Q: The target is the ABM domain of human N-terminal EF-hand calcium-binding protein 2.

Target sequence: QLVRQEMAVCPEQLSEFLDSLRQYLRGTTGVRNCFHITAVRLSDGFTFVIYEFWETEEAWKRHLQSPLCKAFRHVKVDTLSQPEALSRIL

Starting minibinder: SRIEREARKVYKAVKKYLKQYEKKLEMLQVFPFGNKVAVKIVLKREGIDPKKITRDIIKLLGGKYRLMFPYLEEIGEVAIFIFVFKVKN

Modelled complex:
Amino acid sequence: QLVRQEMAVCPEQLSEFLDSLRQYLRGTTGVRNCFHITAVRLSDGFTFVIYEFWETEEAWKRHLQSPLCKAFRHVKVDTLSQPEALSRIL
Amino acid sequence: SRIEREARKVYKAVKKYLKQYEKKLEMLQVFPFGNKVAVKIVLKREGIDPKKITRDIIKLLGGKYRLMFPYLEEIGEVAIFIFVFKVKN
């Protein structure tokens, strides 16, 4: 299961977003059944794309309910300029 | 492990190919993905032909590996390539 998340960040909220993103990436790297997580920061400095490689869809759905994912989601509500774009590529 | 050794071989082959794009290369990651190898490439998009690069990578690895999933996205100033290969056997 490959998951793509695209996030446009309000410039004035960038520092809060980056702190939460770092925590999310670090925590998710250690999650069982997450094979890999990687991010791209675009040249505008405020658009981020995350790719997550999960063993199964069920593992990813379980992750959505984790405290780690909920904490990041809370920050996204406060820091993104528009709703994130999420898609499953596989 | 076998899949980690294959990932290192894939990394070396792809890195050698990407030397022609050294000034545009933003990121190269190669890692195990279950029983497969995933390749992520981020290049500055100006002056490149992403479809050609996609075909070149598939050709480079197609002798030993079977392509399971190609992905190309052009966003902002970059082209993002993701490939998933399985070892033939």

A: The structures here are computed, so every effect on binding is a prediction rather than a measurement.

Q: With the starting design as the reference, what happens to binding when the binder takes the swaps Q29L, F31M and I75L?

A: It likely goes down. In the reference, Q29 hydrogen-bonds to target T38, F31 rests against target H36 and F53, and I75 meets target L42. The variant cannot be placed reliably on the target, and this round does not separate the swaps.

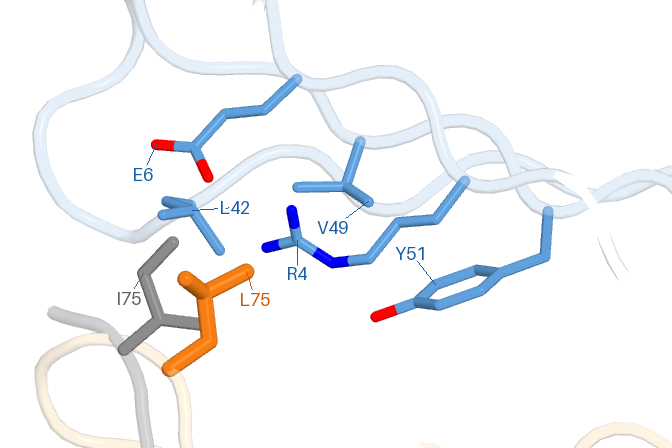
Binder swap I75L near target E6, L42 and V49, with the old side chain gray, the new one orange and target residues blue. These views use one predicted model apiece and draw its polar contacts as dashes; the text goes by what most predictions agree on, which may be fewer bonds.

Q: How would you classify the effect of F31L, F33M and G76Y on binding: increased, decreased or unchanged?

A: About unchanged in the prediction, so the reference stays. The binder sits differently, with L31 against target F35 instead of H36 and F53. M33 keeps the old ring's partners, target F35 and F53, and adds W54 and E55. Binder loop position 76 makes no lasting contact either way.

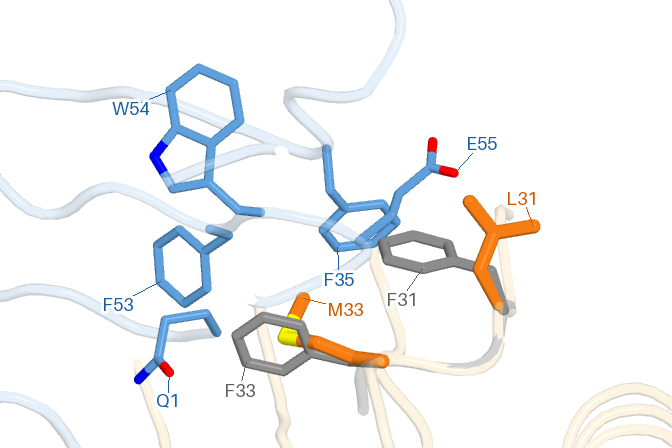
F33M and F31L near target F35, F53, W54 and E55, with the old binder laid onto the new pose.

Q: True or false: the F69V variant would outperform the reference.

A: False, the two are predicted to roughly tie, and the swap is not kept. F69, on the binder's third strand, lies against target I89 and L90. The valine variant's placement is uncertain, so contacts cannot explain the tie.

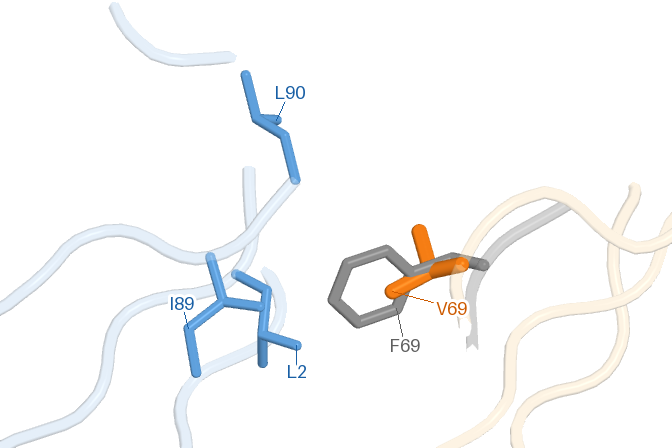
F69V beside target L2, I89 and L90.

Q: Is binding gained or reduced with F31H and Y71T?

A: Reduced, by prediction. The swaps replace the binder rings that meet target H36 and F53 at position 31 and target I89 at position 71. Losing nonpolar surface may be the cost, but there is no dependable model of this complex, and neither swap can be singled out.

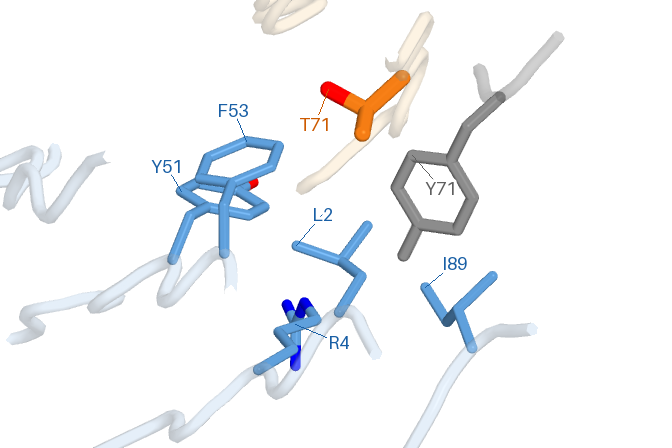
Y71T near target L2, R4 and I89.

Q: What happens to binding in the P70A and E77D variant?

A: It likely goes up a great deal, and this becomes the reference. Binder E77 already touches and hydrogen-bonds to target S43, and the shorter aspartate also bonds to that loop residue's backbone. Binder position 70 has no steady partner before or after, though removing a proline could make its strand more regular. Either swap, or both, may be responsible.

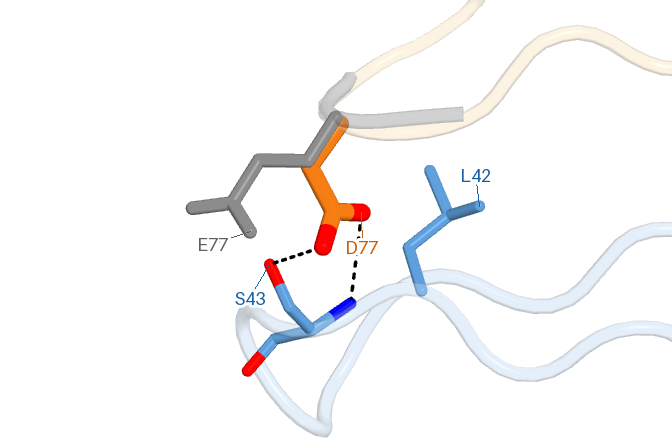
E77D beside target L42 and S43.

Q: Do F33W and I82L leave binding increased, decreased or unchanged?

A: Sharply decreased, the prediction says. Binder W33 keeps target F35 and F53 and bonds to the backbone of W54, but loses L90. Binder I82 touches target L2, Y51 and F53, whereas leucine reaches only Y51. Elsewhere, binder Q29 gains a bond to target H36 and binder F69 reaches L2, while binder V42 leaves target V40. The additions apparently cannot offset a poorer hydrophobic fit.

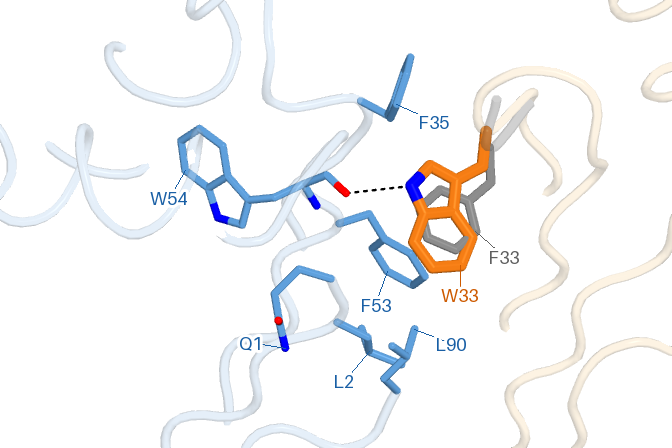
F33W among target F35, F53, W54 and L90.

Q: True or false: I75L alone would outperform the reference.

A: False, it is expected to underperform. Leucine keeps target L42 and adds V49, and binder Q29 gains a bond to target H36, but binder V42 loses target V40. The local contacts do not explain the drop. Possibly the beta-branched isoleucine supports the binder's strand better.

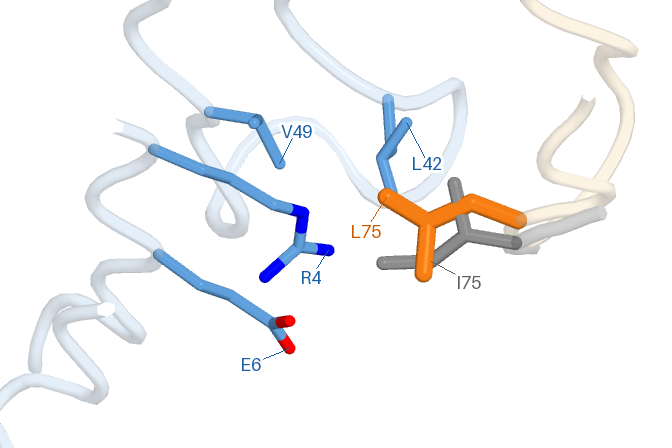
I75L near target R4, E6, L42 and V49.

Q: Is binding gained or reduced with F31T?

A: Reduced in the model. F31, on the binder's first strand, spans target H36 and F53, while threonine only grazes H36. Binder F33 and A38 pick up H36, and binder K40 bonds to the backbone of target A39. However, F33 loses target F53 and L90, and binder Q29 loses its bond to target T38. The ring may help hold its neighbors in position.

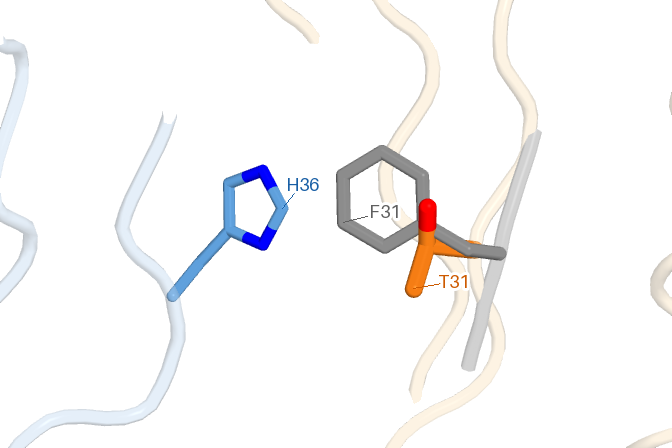
F31T beside target H36, with the old binder laid onto the new pose.

Q: What happens to binding when I75L and I82L come together?

A: It likely falls steeply. The isoleucines cover target L42 and the patch of L2, Y51 and F53, respectively, and with leucines no trustworthy arrangement emerges. Since I75L alone costs less, I82L probably adds harm, perhaps because its branching fits that patch poorly.

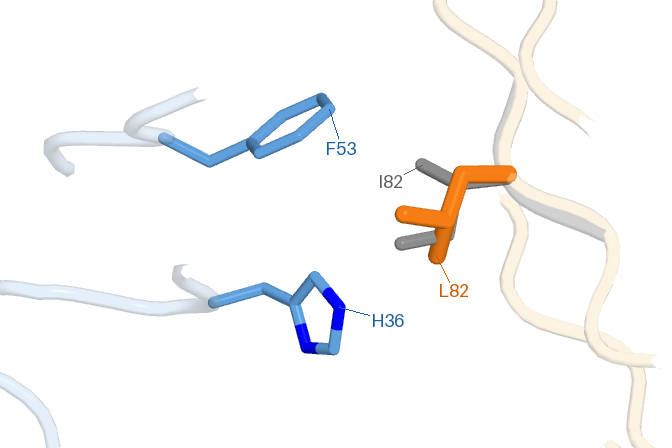
I82L with target H36 and F53, the old binder laid onto the new pose.

Q: Would you class binding with Q29L as increased, decreased or unchanged?

A: Essentially unchanged, as computed, so Q29 stays. Leucine replaces the hydrogen bond to target T38 with packing against the same residue, while binder V42 and I80 lose target V40. That hydrogen bond appears replaceable here.

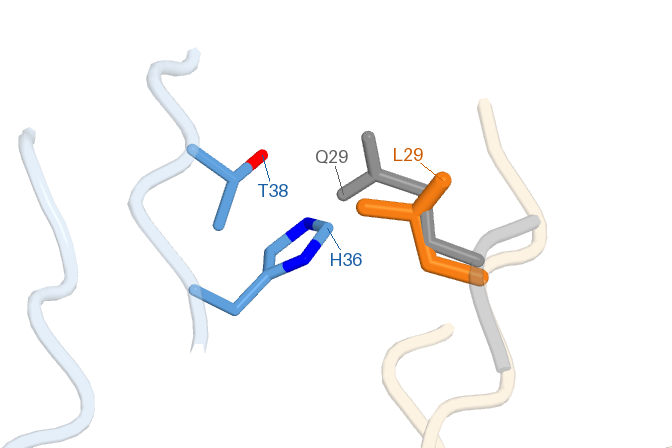
Q29L beside target H36 and T38.

Q: True or false: F31Q would bind the target better than the reference.

A: False, it is predicted to bind less well. The binder shifts to another position, where glutamine touches target F35 and hydrogen-bonds to E55. That polar contact seems a poor exchange for a ring against target H36 and F53.

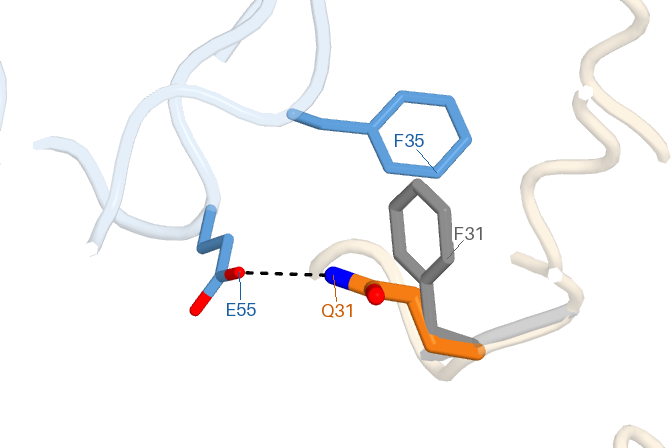
F31Q near target F35 and E55, with the old binder laid onto the new pose.

Q: Is binding gained or reduced with F31I, G34I and I75H?

A: Greatly reduced, according to the prediction. The swaps remove the binder's ring at 31, enlarge a loop glycine that just brushes target F35, and put a more polar side chain where I75 meets target L42. Any of these could hurt, and the modeled complex is too uncertain to say which.

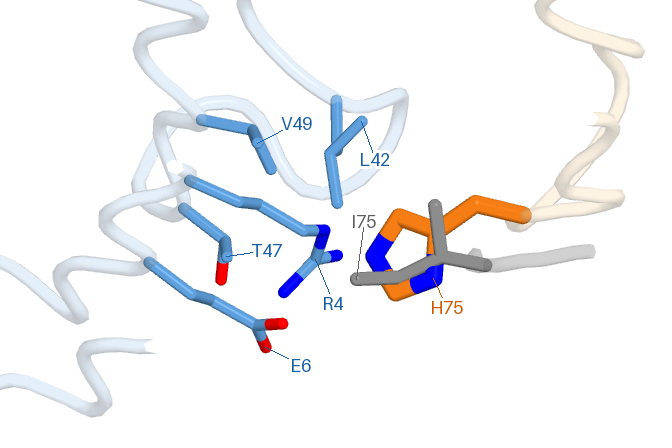
I75H near target E6, L42, T47 and V49.

Q: What happens to binding in the K40N variant?

A: It likely rises substantially, making this the new reference. On the binder's second strand, K40 hydrogen-bonds to target T38 and lies along T38 and Y51. Asparagine keeps the bond and touches target F53 instead. Binder M27 now reaches T38, and binder Q29 bonds to target H36. A shorter, uncharged side chain may let the sheet settle against this partly aromatic surface without burying a charge.

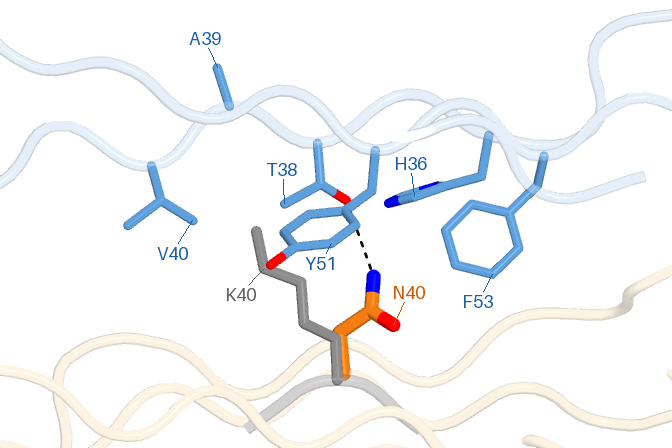
K40N among target H36, T38, Y51 and F53.

Q: Classify F31L on its own: is binding increased, decreased or unchanged?

A: Heavily decreased in the model. Leucine loses target F53 and scarcely reaches H36. Binder F33 also leaves F53, binder M27 leaves target T38, and binder Q29 loses its H36 bond. New contacts with target C34 and H36 apparently do not compensate. The earlier tie involving F31L comes with other swaps and a different pose, so the present arrangement seems to need the ring.

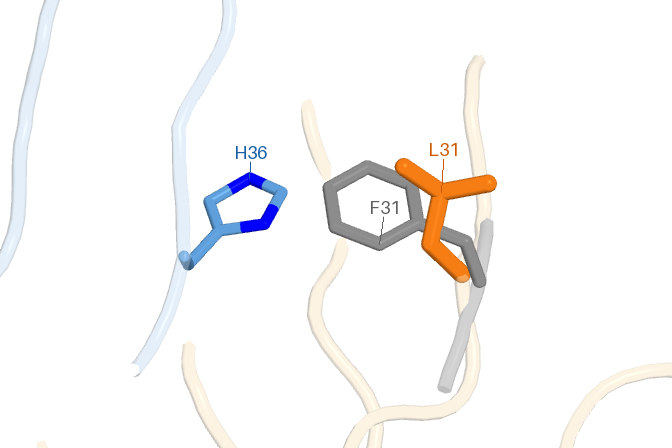
F31L beside target H36, with the old binder laid onto the new pose.

Q: True or false: V42F would outperform the reference.

A: False, a near tie is expected, and V42 stays. Both side chains meet target V40. Binder Q29 and E73 gain packing against target T38 and R4, respectively, but binder M27 and N40 lose interactions with T38, and binder I80 leaves V40. The extra bulk seems only to redistribute contacts.

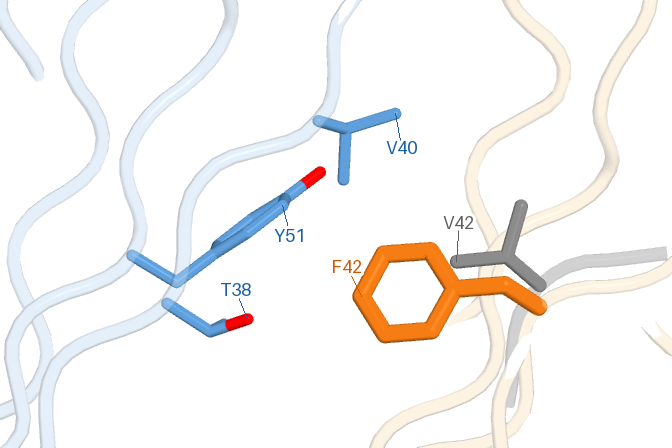
V42F near target T38, V40 and Y51.

Q: Is binding gained or reduced with N40K and L67A?

A: Predicted binding is much reduced. Lysine bonds to target T38 and the backbone of A39 but gives up F53. Binder M27 loses T38, and binder Q29 and D77 lose their respective bonds to target H36 and the S43 backbone. Binder position 67 has no stable target contact in either form. Undoing K40N could account for the drop, though L67A may contribute.

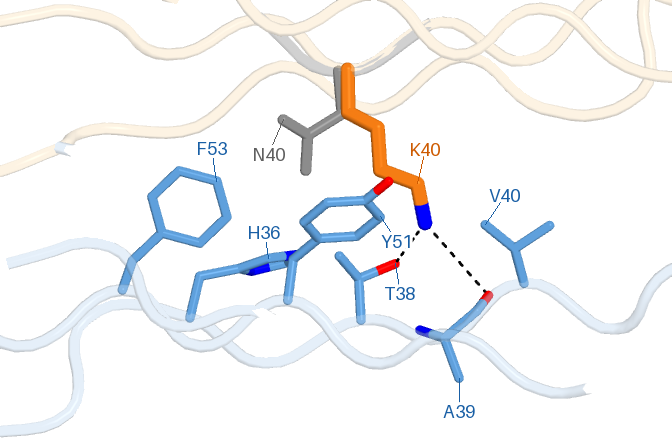
N40K among target T38, A39 and F53.

Q: What happens to binding with P32G and G34Y?

A: It likely goes down. Both original residues only skim target F35. Binder Y34 now lies against target F35 and E55 and hydrogen-bonds to E55, but G32 holds no contact, and binder F33 loses target F53. The swaps flank F33, so they may reshape the backbone that positions its ring.

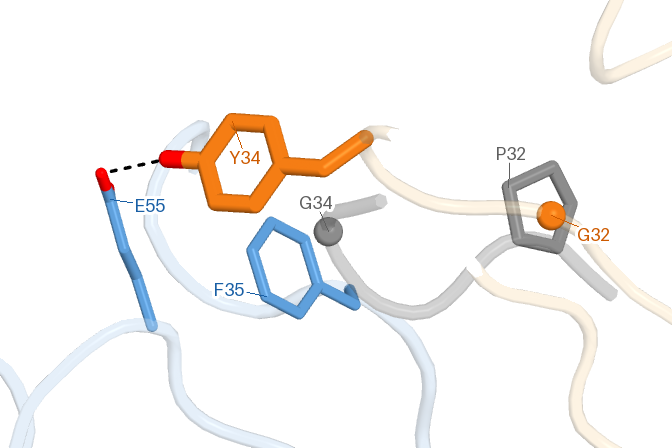
G34Y and P32G near target F35 and E55.

Q: Is the effect of F69M best described as increased, decreased or unchanged binding?

A: Roughly unchanged by prediction, so F69 stays. Methionine retains target L2 and L90 while letting go of I89. Along with the valine tie, this suggests that the position accepts several nonpolar shapes.

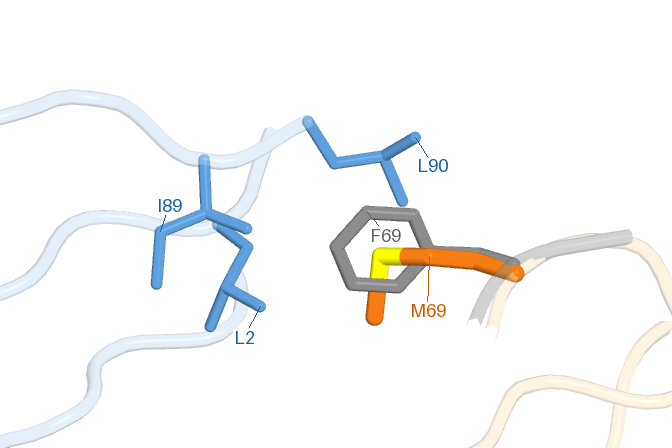
F69M beside target L2, I89 and L90.

Q: True or false: a variant with N40I, I41V and E46K would outperform the reference.

A: True, it is predicted to do better, and it becomes the reference. Binder I40 keeps target F53 without the hydrogen bond to T38, and binder M27 also leaves T38. Binder positions 41 and 46 make no persistent contact before or after. Binder E73 gains packing against target R4 and no longer sits close to the like-charged target E6. Less repulsion and a nonpolar residue beside F53 may both help, but no swap can be credited alone.

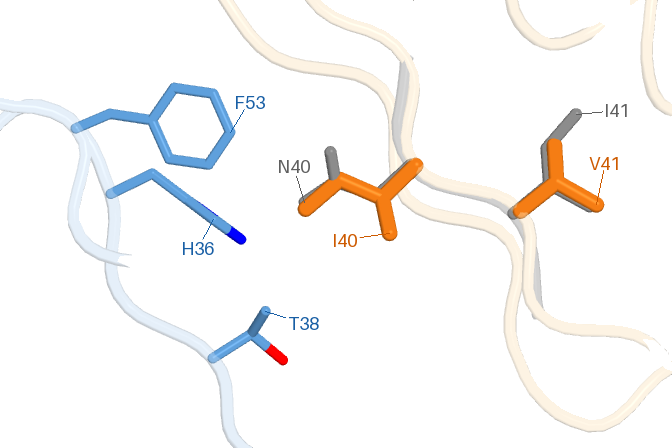
N40I and I41V with target H36, T38 and F53.

Q: Which design comes out best overall?

A: That latest reference, which is predicted to bind far better than the start. Relative to the starting binder, it carries K40I, I41V, E46K, P70A and E77D.

Final sequence: SRIEREARKVYKAVKKYLKQYEKKLEMLQVFPFGNKVAVIVVLKRKGIDPKKITRDIIKLLGGKYRLMFAYLEEIGDVAIFIFVFKVKN

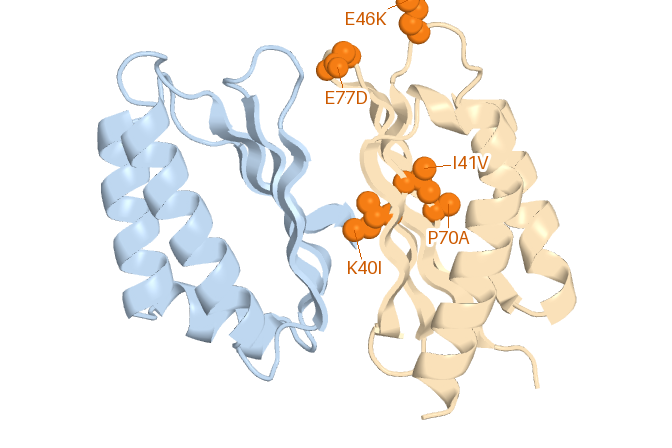
The whole final complex, with the target pale blue, the binder pale orange and side chains that differ from the start as orange spheres.

Q: What does this target want from a binder?

A: The predictions favor a sheet that lays well-fitted nonpolar side chains across the target's strands, especially around target F53. On the binder, that means phenylalanine at 31 against target H36 and F53, and at 33 against target F35, F53 and L90. Binder position 40 does better uncharged and touching F53: asparagine is supported by a single swap, and isoleucine as part of a group. Isoleucine is favored at binder 82, over target L2, Y51 and F53, and at binder 75, beside target L42. Binder Y71 and I80 extend the packing, though neither is varied alone.

Polar contacts border this patch. Binder D77, which arrives together with A70, bonds to the side chain and backbone of target S43. Binder E73, never varied, forms a salt bridge with target R4 and a hydrogen bond with Y51. Binder positions 29, 42 and 69 look more tolerant.

The predictions disfavor lysine at binder 40, replacing the phenylalanine at 31, and treating leucine as interchangeable with isoleucine at 75 and probably 82. They also caution against adding hydrogen bonds at the rim at the expense of packing around target F53.